# Editing a nanobody against a bacterial lipocalin-like protein

The starting design is a nanobody that the modelling cannot place reliably on its target, a bacterial lipocalin-like domain-containing protein. Every structure here is computed, and every verdict on binding comes from a predicted interface, not a measurement.

Target sequence: MKIEKDEVALVGSWVFDGKQVVEDQISKRIHFLISNYLVKLKTDENGWNTLYKDPTDNRYWELIYPNSEVQGGGPQTLMALSEDEAKLKYSFR

Starting nanobody: QVQLVESGGGLVQAGGSLRLSCAASGFTISGLYAAWYRQAPGKEREWVAAIVGDGSSTKYADSVKGRFTISRDNAKNTVYLQMNSLKPEDTAVYYCYVDDYDQYWGQGTQVTVSA

Co-folded model of the target and the binder:
């Protein structure tokens, strides 16, 4: 399952299904992409955020937790980074 | 001078094997993402395999899973692609790629698989 060239963010959410809080479809897609398609490059200094590479088009993607105060870290967001942004945040080399 | 040099290509019969090598000079590939790509005549360049800098994780395109293995020897500054059970559809120029703040490409090595 590829990422489209015009996609720049996948914003996951947790939703209530009538019984319990569960991941939405975007969160499930994020999990699938990071486990099966994207190539992990680096984790940030605190271990929260992770930089990935899309091997098809060589774009950079960052997995973040925008609501990290929530138990379990909250839902995930996968955000495209420019080459310059990735280099700055993750101190390549 | 910084460069990547592929070797090990050639002509092989279907079902055969080849091992490609990508030797880096002028920089150290240890810790760097590396990958193999290929381009057949009239087609776009496509990703084949990738390996993370410490060698702990590899990923493959669906078309080559189970037949190709990417590996690295950081002490020799080299990335490999072992290609088994080759098919005519694998015929292409194979390119090495390394991502180290700058993106480096090799010049390519021809692989031709005859029926």
């Amino acid at each position: 399952m590829k990422i489209e060239k015009d996609e720049v963010a996948l914003v996951g959410s947790w939703v209530f299904d009538g019984k319990q809080v569960v991941e939405d479809q975007i969160s499930k897609r994020i999990h699938f992409l990071i486990s099966n398609y994207l190539v992990k490059l680096k984790t940030d200094e605190n271990g929260w955020n992770t930089l990935y590479k899309d091997p098809t088009d060589n774009r950079y993607w960052e997995l973040i937790y925008p609501n990290s105060e929530v138990q379990g870290g909250g839902p995930q967001t996968l955000m495209a980074l420019s080459e310059d942004e990735a280099k700055l945040k993750y101190s390549f080399r | 001078q910084v460069q990547l040099v592929e070797s090990g290509g050639g002509l092989v019969q279907a079902g055969g094997s080849l091992r490609l090598s990508c030797a880096a000079s002028g920089f150290t590939i240890s810790g760097l993402y590396a990958a193999w790509y290929r381009q057949a005549p009239g087609k776009e360049r496509e990703w084949v395999a990738a390996i993370v800098g410490d060698g702990s994780s590899t990923k493959y395109a669906d078309s080559v899973k189970g037949r190709f293995t990417i590996s690295r020897d950081n002490a020799k500054n080299t990335v490999y692609l072992q290609m088994n059970s080759l098919k005519p559809e694998d015929t292409a120029v194979y390119y090495c790629y390394v991502d180290d703040y700058d993106q480096y490409w090799g010049q390519g090595t021809q692989v031709t698989v005859s029926a």

Numbering runs sequentially along each chain, without an antibody scheme, and edited residues are always the binder's. Each mutant is built from and compared with the reference, the best design so far. Its edits carry forward only if it becomes the reference.

## Ser57 to Asp, Tyr101 to Glu

Ser57 in CDR2 and Tyr101 in CDR3 have no defined partners yet. True or false: these edits strengthen predicted binding.

Prediction: True, it improves greatly, and this mutant becomes the reference. Glu101 grazes target Lys87 and Arg93, while Asp57 finds no lasting partner. Added negative charge may suit this lysine-rich surface.

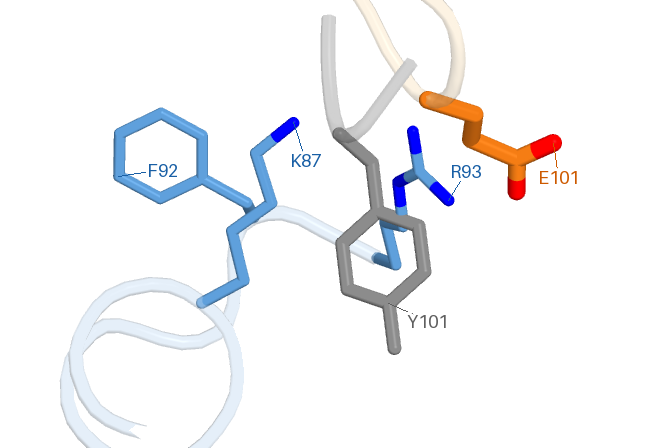
Tyr101 to Glu with target Lys87, Phe92 and Arg93, showing the old side chain in gray, the new in orange and the target in blue. Only one of the repeated predictions is pictured each time, with dashes for its possible hydrogen bonds; some don't hold up in repeat predictions, and the text doesn't count them.

## Tyr33 to Ile, Asp102 to Val

Tyr33 in CDR1 rests on target Val39, Leu41 and Lys53; Asp102 in CDR3 is free. Do these edits favour or disfavour modelled binding?

Prediction: They strongly disfavour it, leaving no reliable pose. Isoleucine may not cover the patch as the flat ring does.

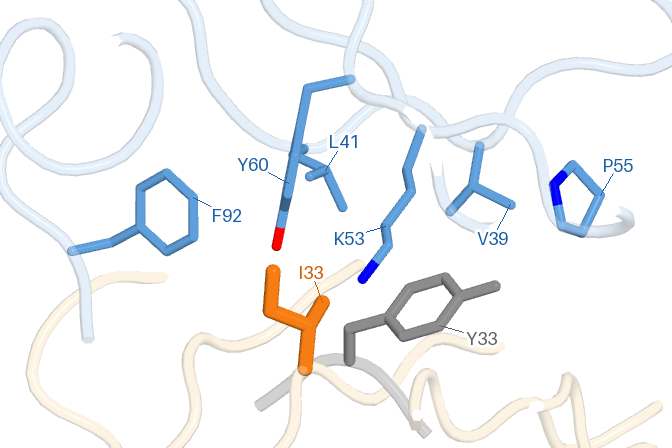
Tyr33 to Ile with target Val39, Leu41, Lys53 and Pro55.

## Lys59 to Gln, Glu101 to Val

Lys59 in CDR2 lies against target Asn36 and Val39 and hydrogen-bonds to the Leu38 backbone; Glu101 grazes target Lys87 and Arg93. Could these edits weaken the modelled interaction?

Prediction: Yes, they likely weaken it. Gln59 keeps the hydrogen bond but loses the packing. Val101 meets target Tyr60, Ala86, Lys87 and Tyr90, but binder Asp99 and Asp100 release target Lys87, which binder Asp102 picks up. The exchange appears unfavourable.

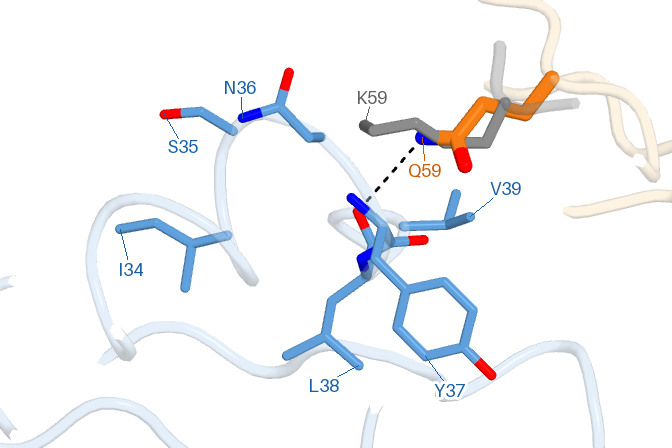
Lys59 to Gln with target Ile34 through Val39.

## Tyr33 to Trp, Val52 to Ile, Asp57 to Val, Asp99 to Ser

Tyr33 covers target Val39, Leu41 and Lys53, Val52 in CDR2 brushes target Val39 and Lys40, and Asp57 is free. Asp99 in CDR3 forms salt bridges with target Lys53 and Lys87 and hydrogen-bonds to Tyr60. True or false: these edits strengthen predicted binding.

Prediction: False; it gets much weaker, with no settled placement. Serine cannot form those salt bridges, one plausible cause among several.

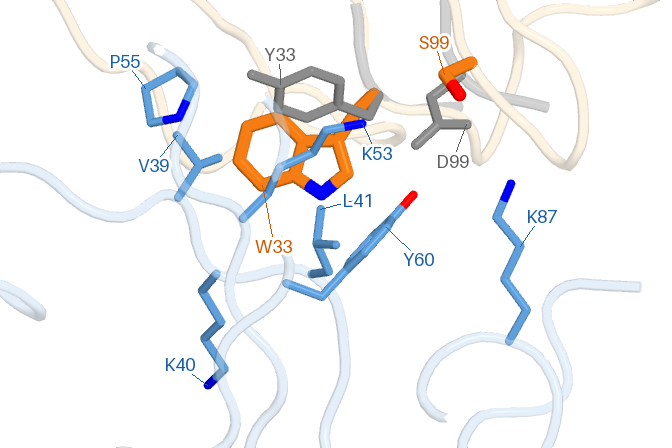
Tyr33 to Trp and Asp99 to Ser, overlaid on the reference pose, with target Val39, Lys53, Tyr60 and Lys87.

## Asp57 to Leu, Glu101 to Tyr

Asp57 has no regular partner, and Glu101 just reaches target Lys87 and Arg93. Do these edits favour or disfavour modelled binding?

Prediction: They disfavour it. Leu57 leans on target Lys40 and Tyr101 on target Arg93, but this packing may not repay the negative charge lost near basic residues.

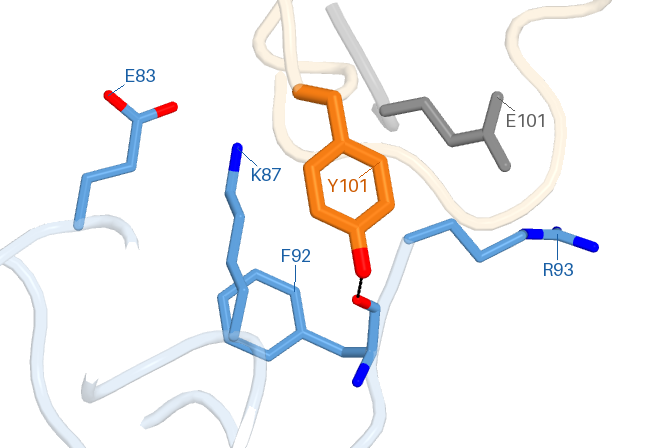
Glu101 to Tyr with target Glu83, Lys87, Phe92 and Arg93.

## Tyr33 to Gly, Val52 to Ile, Asp57 to Leu, Asp102 to Phe

Tyr33 covers target Val39, Leu41 and Lys53, Val52 brushes target Val39 and Lys40, and both aspartates are free. Could these edits weaken the modelled interaction?

Prediction: Yes, severely, and the pose becomes uncertain. Glycine offers nothing in place of the ring, which probably contributes.

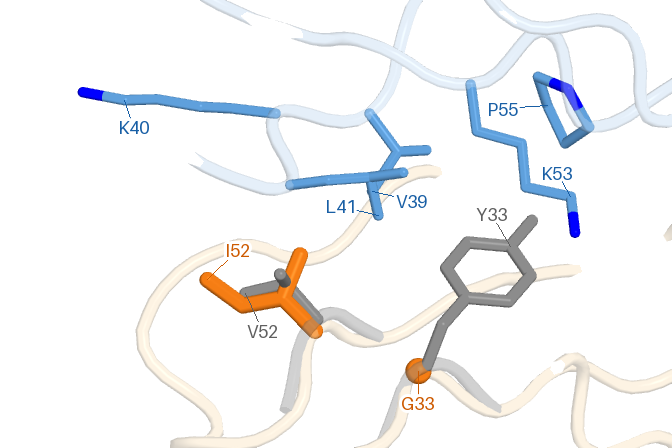
Tyr33 to Gly and Val52 to Ile, overlaid on the reference pose, with target Val39, Lys40, Leu41 and Lys53.

## Asp57 to Ser, Tyr97 to Lys, Glu101 to Ser, Asp102 to Glu

Tyr97 in CDR3 hydrogen-bonds to target Lys53 and lies against it and Asn58. Glu101 grazes target Lys87 and Arg93; both aspartates are free. True or false: these edits strengthen predicted binding.

Prediction: False; it falls sharply, and no dependable pose remains. Lys97 could repel target Lys53, and the binder also loses negative charge.

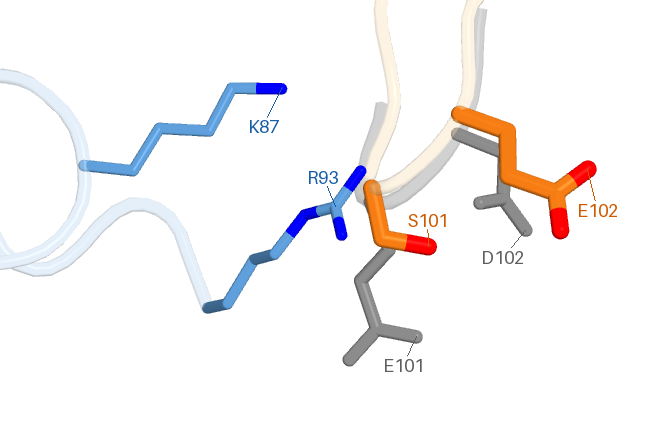
Glu101 to Ser and Asp102 to Glu, overlaid on the reference pose, with target Lys87 and Arg93.

## Val52 to Leu, Asp99 to Thr

Val52 brushes target Val39 and Lys40; Asp99 links target Lys53, Tyr60 and Lys87. Do these edits favour or disfavour modelled binding?

Prediction: They heavily disfavour it, and docking becomes unreliable. Threonine lacks the charge to pair with the lysines, and leucine may fit poorly.

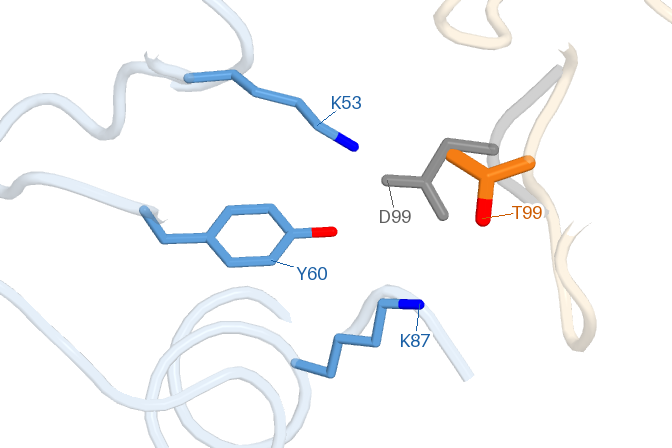
Asp99 to Thr, overlaid on the reference pose, with target Lys53, Tyr60 and Lys87.

## Tyr33 to Leu, Ala50 to Ile

Tyr33 rests on target Val39, Leu41 and Lys53; Ala50 in CDR2 skims target Val39. Could these edits weaken the modelled interaction?

Prediction: Yes, greatly, with no clear pose left. Greasiness alone may not replace the ring, or Ile50 may crowd target Val39.

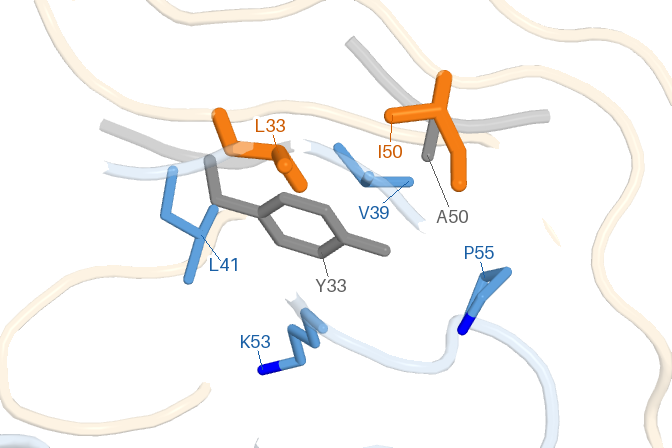
Tyr33 to Leu and Ala50 to Ile with target Val39, Leu41, Lys53 and Pro55.

## Val52 to Ala, Gln103 to Glu

Val52 brushes target Val39 and Lys40; Gln103 in CDR3 skims target Tyr60 and Glu83. True or false: these edits strengthen predicted binding.

Prediction: True, it improves, and this mutant becomes the reference. Ala52 keeps its light contacts, and Glu103 now grazes target Lys53 and Asn58. Binder Lys59 gains the target's Ile34 backbone and Ser35, while binder Trp47 shifts from target Tyr37 to Thr56. Less bulk may let CDR2 settle, and the new charge may help.

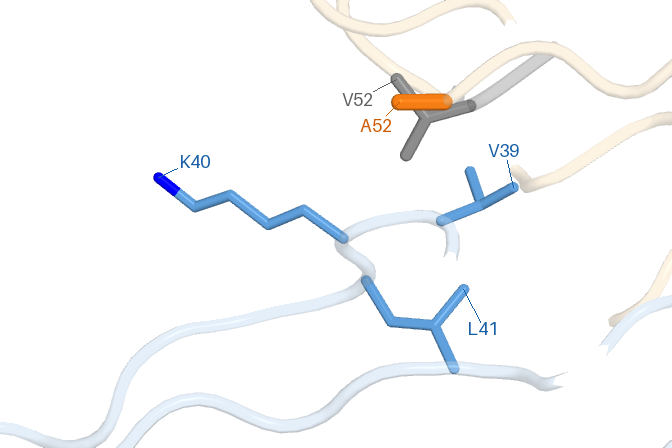
Val52 to Ala with target Val39, Lys40 and Leu41.

## Ala52 to Phe, Lys59 to Leu

Ala52 brushes target Val39 and Lys40. Lys59 runs along target Ser35 to Val39, hydrogen-bonding to the Ile34 and Leu38 backbones. Do these edits favour or disfavour modelled binding?

Prediction: They strongly disfavour it, and the placement is lost. Leucine's side chain cannot donate those bonds, and phenylalanine may be too bulky.

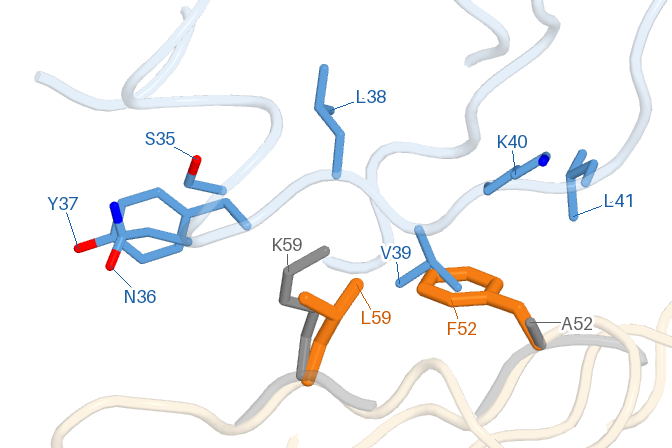
Lys59 to Leu and Ala52 to Phe, overlaid on the reference pose, with target Ser35 through Leu41.

## Asp57 to Ser, Asp99 to Trp

Asp57 now hydrogen-bonds to the target's Lys40 backbone. Asp99 links target Lys53, Tyr60 and Lys87, close to the like-charged Glu83. Could these edits weaken the modelled interaction?

Prediction: Yes, drastically, leaving no trustworthy pose. The lost salt bridges probably outweigh any relief from repulsion.

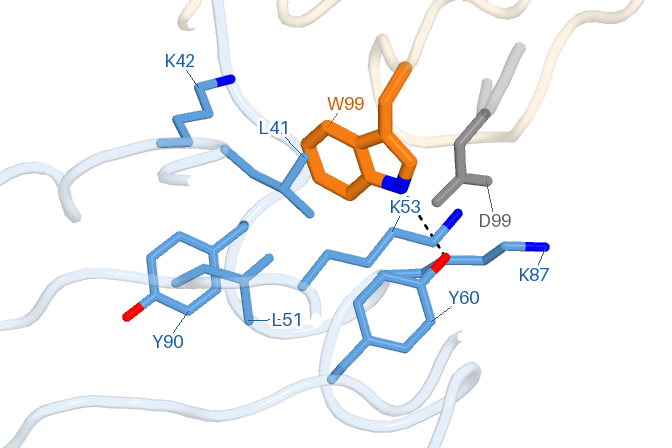
Asp99 to Trp with target Leu41, Lys53, Tyr60 and Lys87.

## Ala52 to Ile, Glu103 to Arg

Ala52 brushes target Val39 and Lys40; Glu103 grazes target Lys53 and Asn58. True or false: these edits strengthen predicted binding.

Prediction: False; it gets far weaker, with no settled pose. Arginine may repel target Lys53, and isoleucine may crowd CDR2.

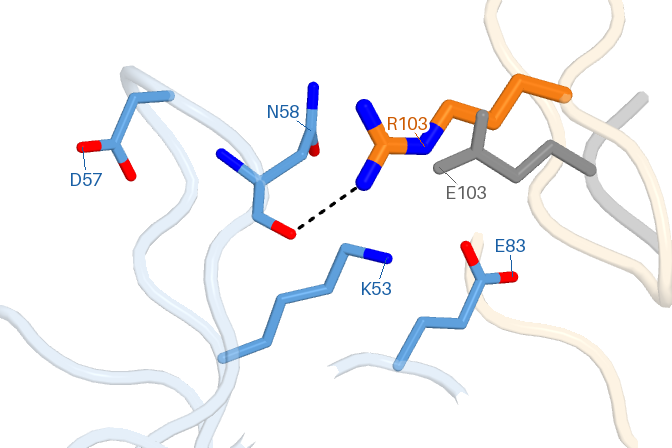
Glu103 to Arg with target Lys53, Asp57, Asn58 and Glu83.

## Leu32 to Glu, Lys59 to Ile

Leu32 in CDR1 is free; Lys59 engages target Ile34 through Val39. Do these edits favour or disfavour modelled binding?

Prediction: They greatly disfavour it, and docking is uncertain. Isoleucine lacks lysine's reach and amine, the likelier cause.

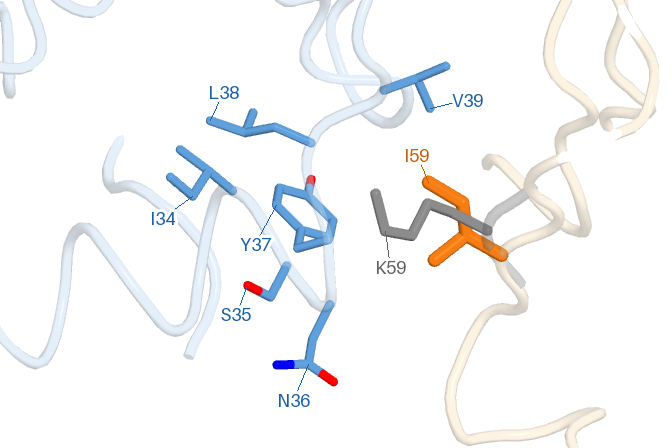
Lys59 to Ile with target Ile34 through Val39.

## Thr28 to Leu, Leu32 to Val, Tyr33 to Phe, Tyr97 to Gly

Thr28 and Leu32 in CDR1 are free. Tyr33 covers target Val39, Leu41 and Lys53, and Tyr97 hydrogen-bonds to target Lys53. Could these edits weaken the modelled interaction?

Prediction: Yes, they likely weaken it, though a pose survives. Phe33 rests on target Val39, Lys53 and Pro55, suggesting that a six-membered ring suits this patch. Leu28 and Val32 skim target Arg93. Gly97 has no partner, and binder Asp99 and Asp100 release target Lys87, losses that may explain the decline.

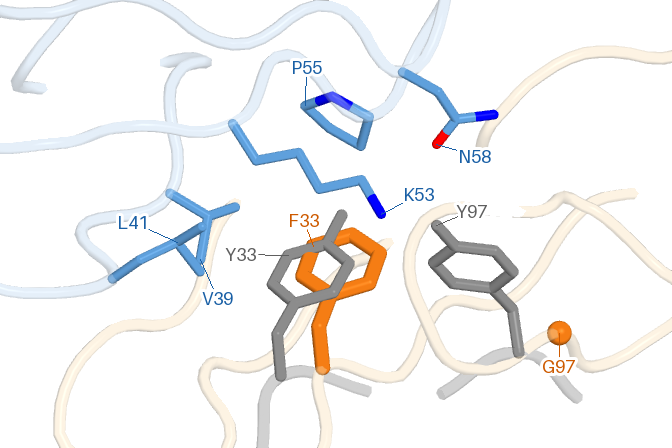
Tyr33 to Phe and Tyr97 to Gly with target Val39, Lys53, Pro55 and Asn58.

## Asp57 to Leu, Tyr97 to Val

Asp57 hydrogen-bonds to the target's Lys40 backbone, and Tyr97 to target Lys53. True or false: these edits strengthen predicted binding.

Prediction: False; it drops steeply, with no reliable placement. Neither new side chain can hydrogen-bond, which may be why.

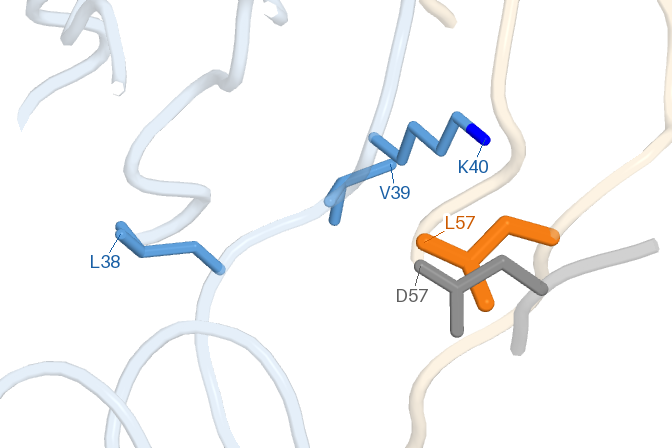
Asp57 to Leu with target Leu38, Val39 and Lys40.

## Leu32 to Pro, Tyr33 to His

Leu32 is free; Tyr33 covers target Val39, Leu41 and Lys53. Do these edits favour or disfavour modelled binding?

Prediction: They strongly disfavour it, and no clear pose emerges. Histidine's smaller, polar ring may suit the patch poorly, and proline could distort CDR1.

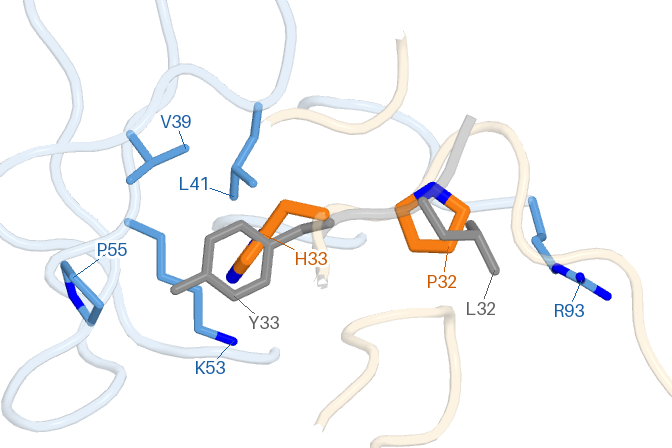
Tyr33 to His and Leu32 to Pro, overlaid on the reference pose, with target Val39, Leu41, Lys53 and Arg93.

## Ala52 to Glu, Asp57 to Phe

Ala52 brushes target Val39 and Lys40; Asp57 holds the target's Lys40 backbone. Could these edits weaken the modelled interaction?

Prediction: Yes, they likely weaken it. Glu52 lies against both target residues and takes over the backbone bond, while Phe57 is free. Binder Glu103 pairs with target Lys53 but nears target Glu83. Binder Lys59 loses target Ile34 and Ser35, perhaps because extra bulk shifts CDR2.

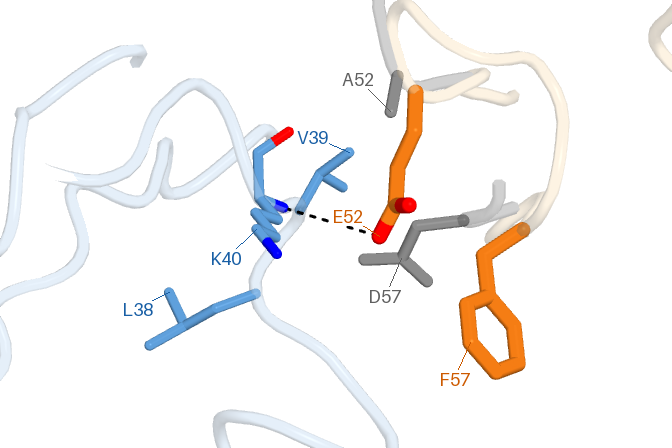
Ala52 to Glu and Asp57 to Phe with target Leu38, Val39 and Lys40.

## Gly31 to Ile, Asp54 to Glu, Gly55 to Glu, Glu101 to Asp

Gly31 in CDR1 and Asp54 and Gly55 in CDR2 are free; Glu101's backbone hydrogen-bonds to target Lys87. True or false: these edits strengthen predicted binding.

Prediction: True, it improves, and this mutant becomes the reference. Glu55 forms a salt bridge with target Lys40, and binder Tyr33 adds target Pro55. Ile31 and Glu54 stay free, and Asp101 only grazes target Glu83 and Lys87. The salt bridge is a plausible cause, though no mutant isolates it.

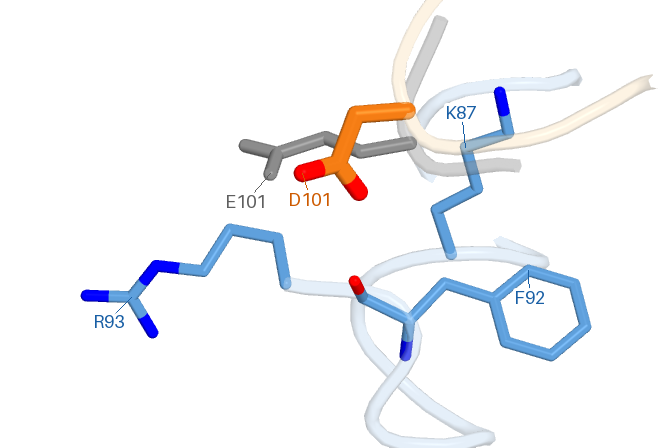
Glu101 to Asp with target Lys87, Phe92 and Arg93.

## What this target wants from a binder

That last mutant is the best overall, with a confident modelled interface and far better predicted binding than the start. It carries Ile31, Ala52, Glu54, Glu55, Asp57, Asp101 and Glu103.

Final nanobody: QVQLVESGGGLVQAGGSLRLSCAASGFTISILYAAWYRQAPGKEREWVAAIAGEESDTKYADSVKGRFTISRDNAKNTVYLQMNSLKPEDTAVYYCYVDDDDEYWGQGTQVTVSA

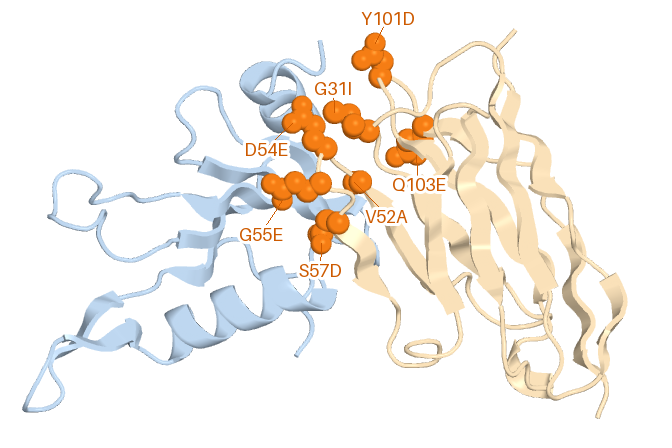
The final complex, with the target pale blue, the binder pale orange and the side chains changed from the start as orange spheres.

The predictions favour acidic side chains facing the target's lysines: binder Asp99 between Lys53 and Lys87, and binder Glu55 and Asp57 at Lys40. They favour tyrosine at binder position 33, over target Val39, Leu41, Lys53 and Pro55, and at 97, bonded to target Lys53. Binder position 59 suits lysine, a long hydrogen-bond donor that reaches the target's Ile34 and Leu38 backbones. The binder's framework Tyr37 and Trp47 add contacts at target Pro55, and its Asp100 backbone holds target Lys87.

Edits always came in groups, so the cautions are inferences. The predictions favour keeping binder position 52 small, and avoiding non-aromatic residues at 33, loss of charge at 59 or 99, hydrophobic replacements at 57, and positive charge near target Lys53.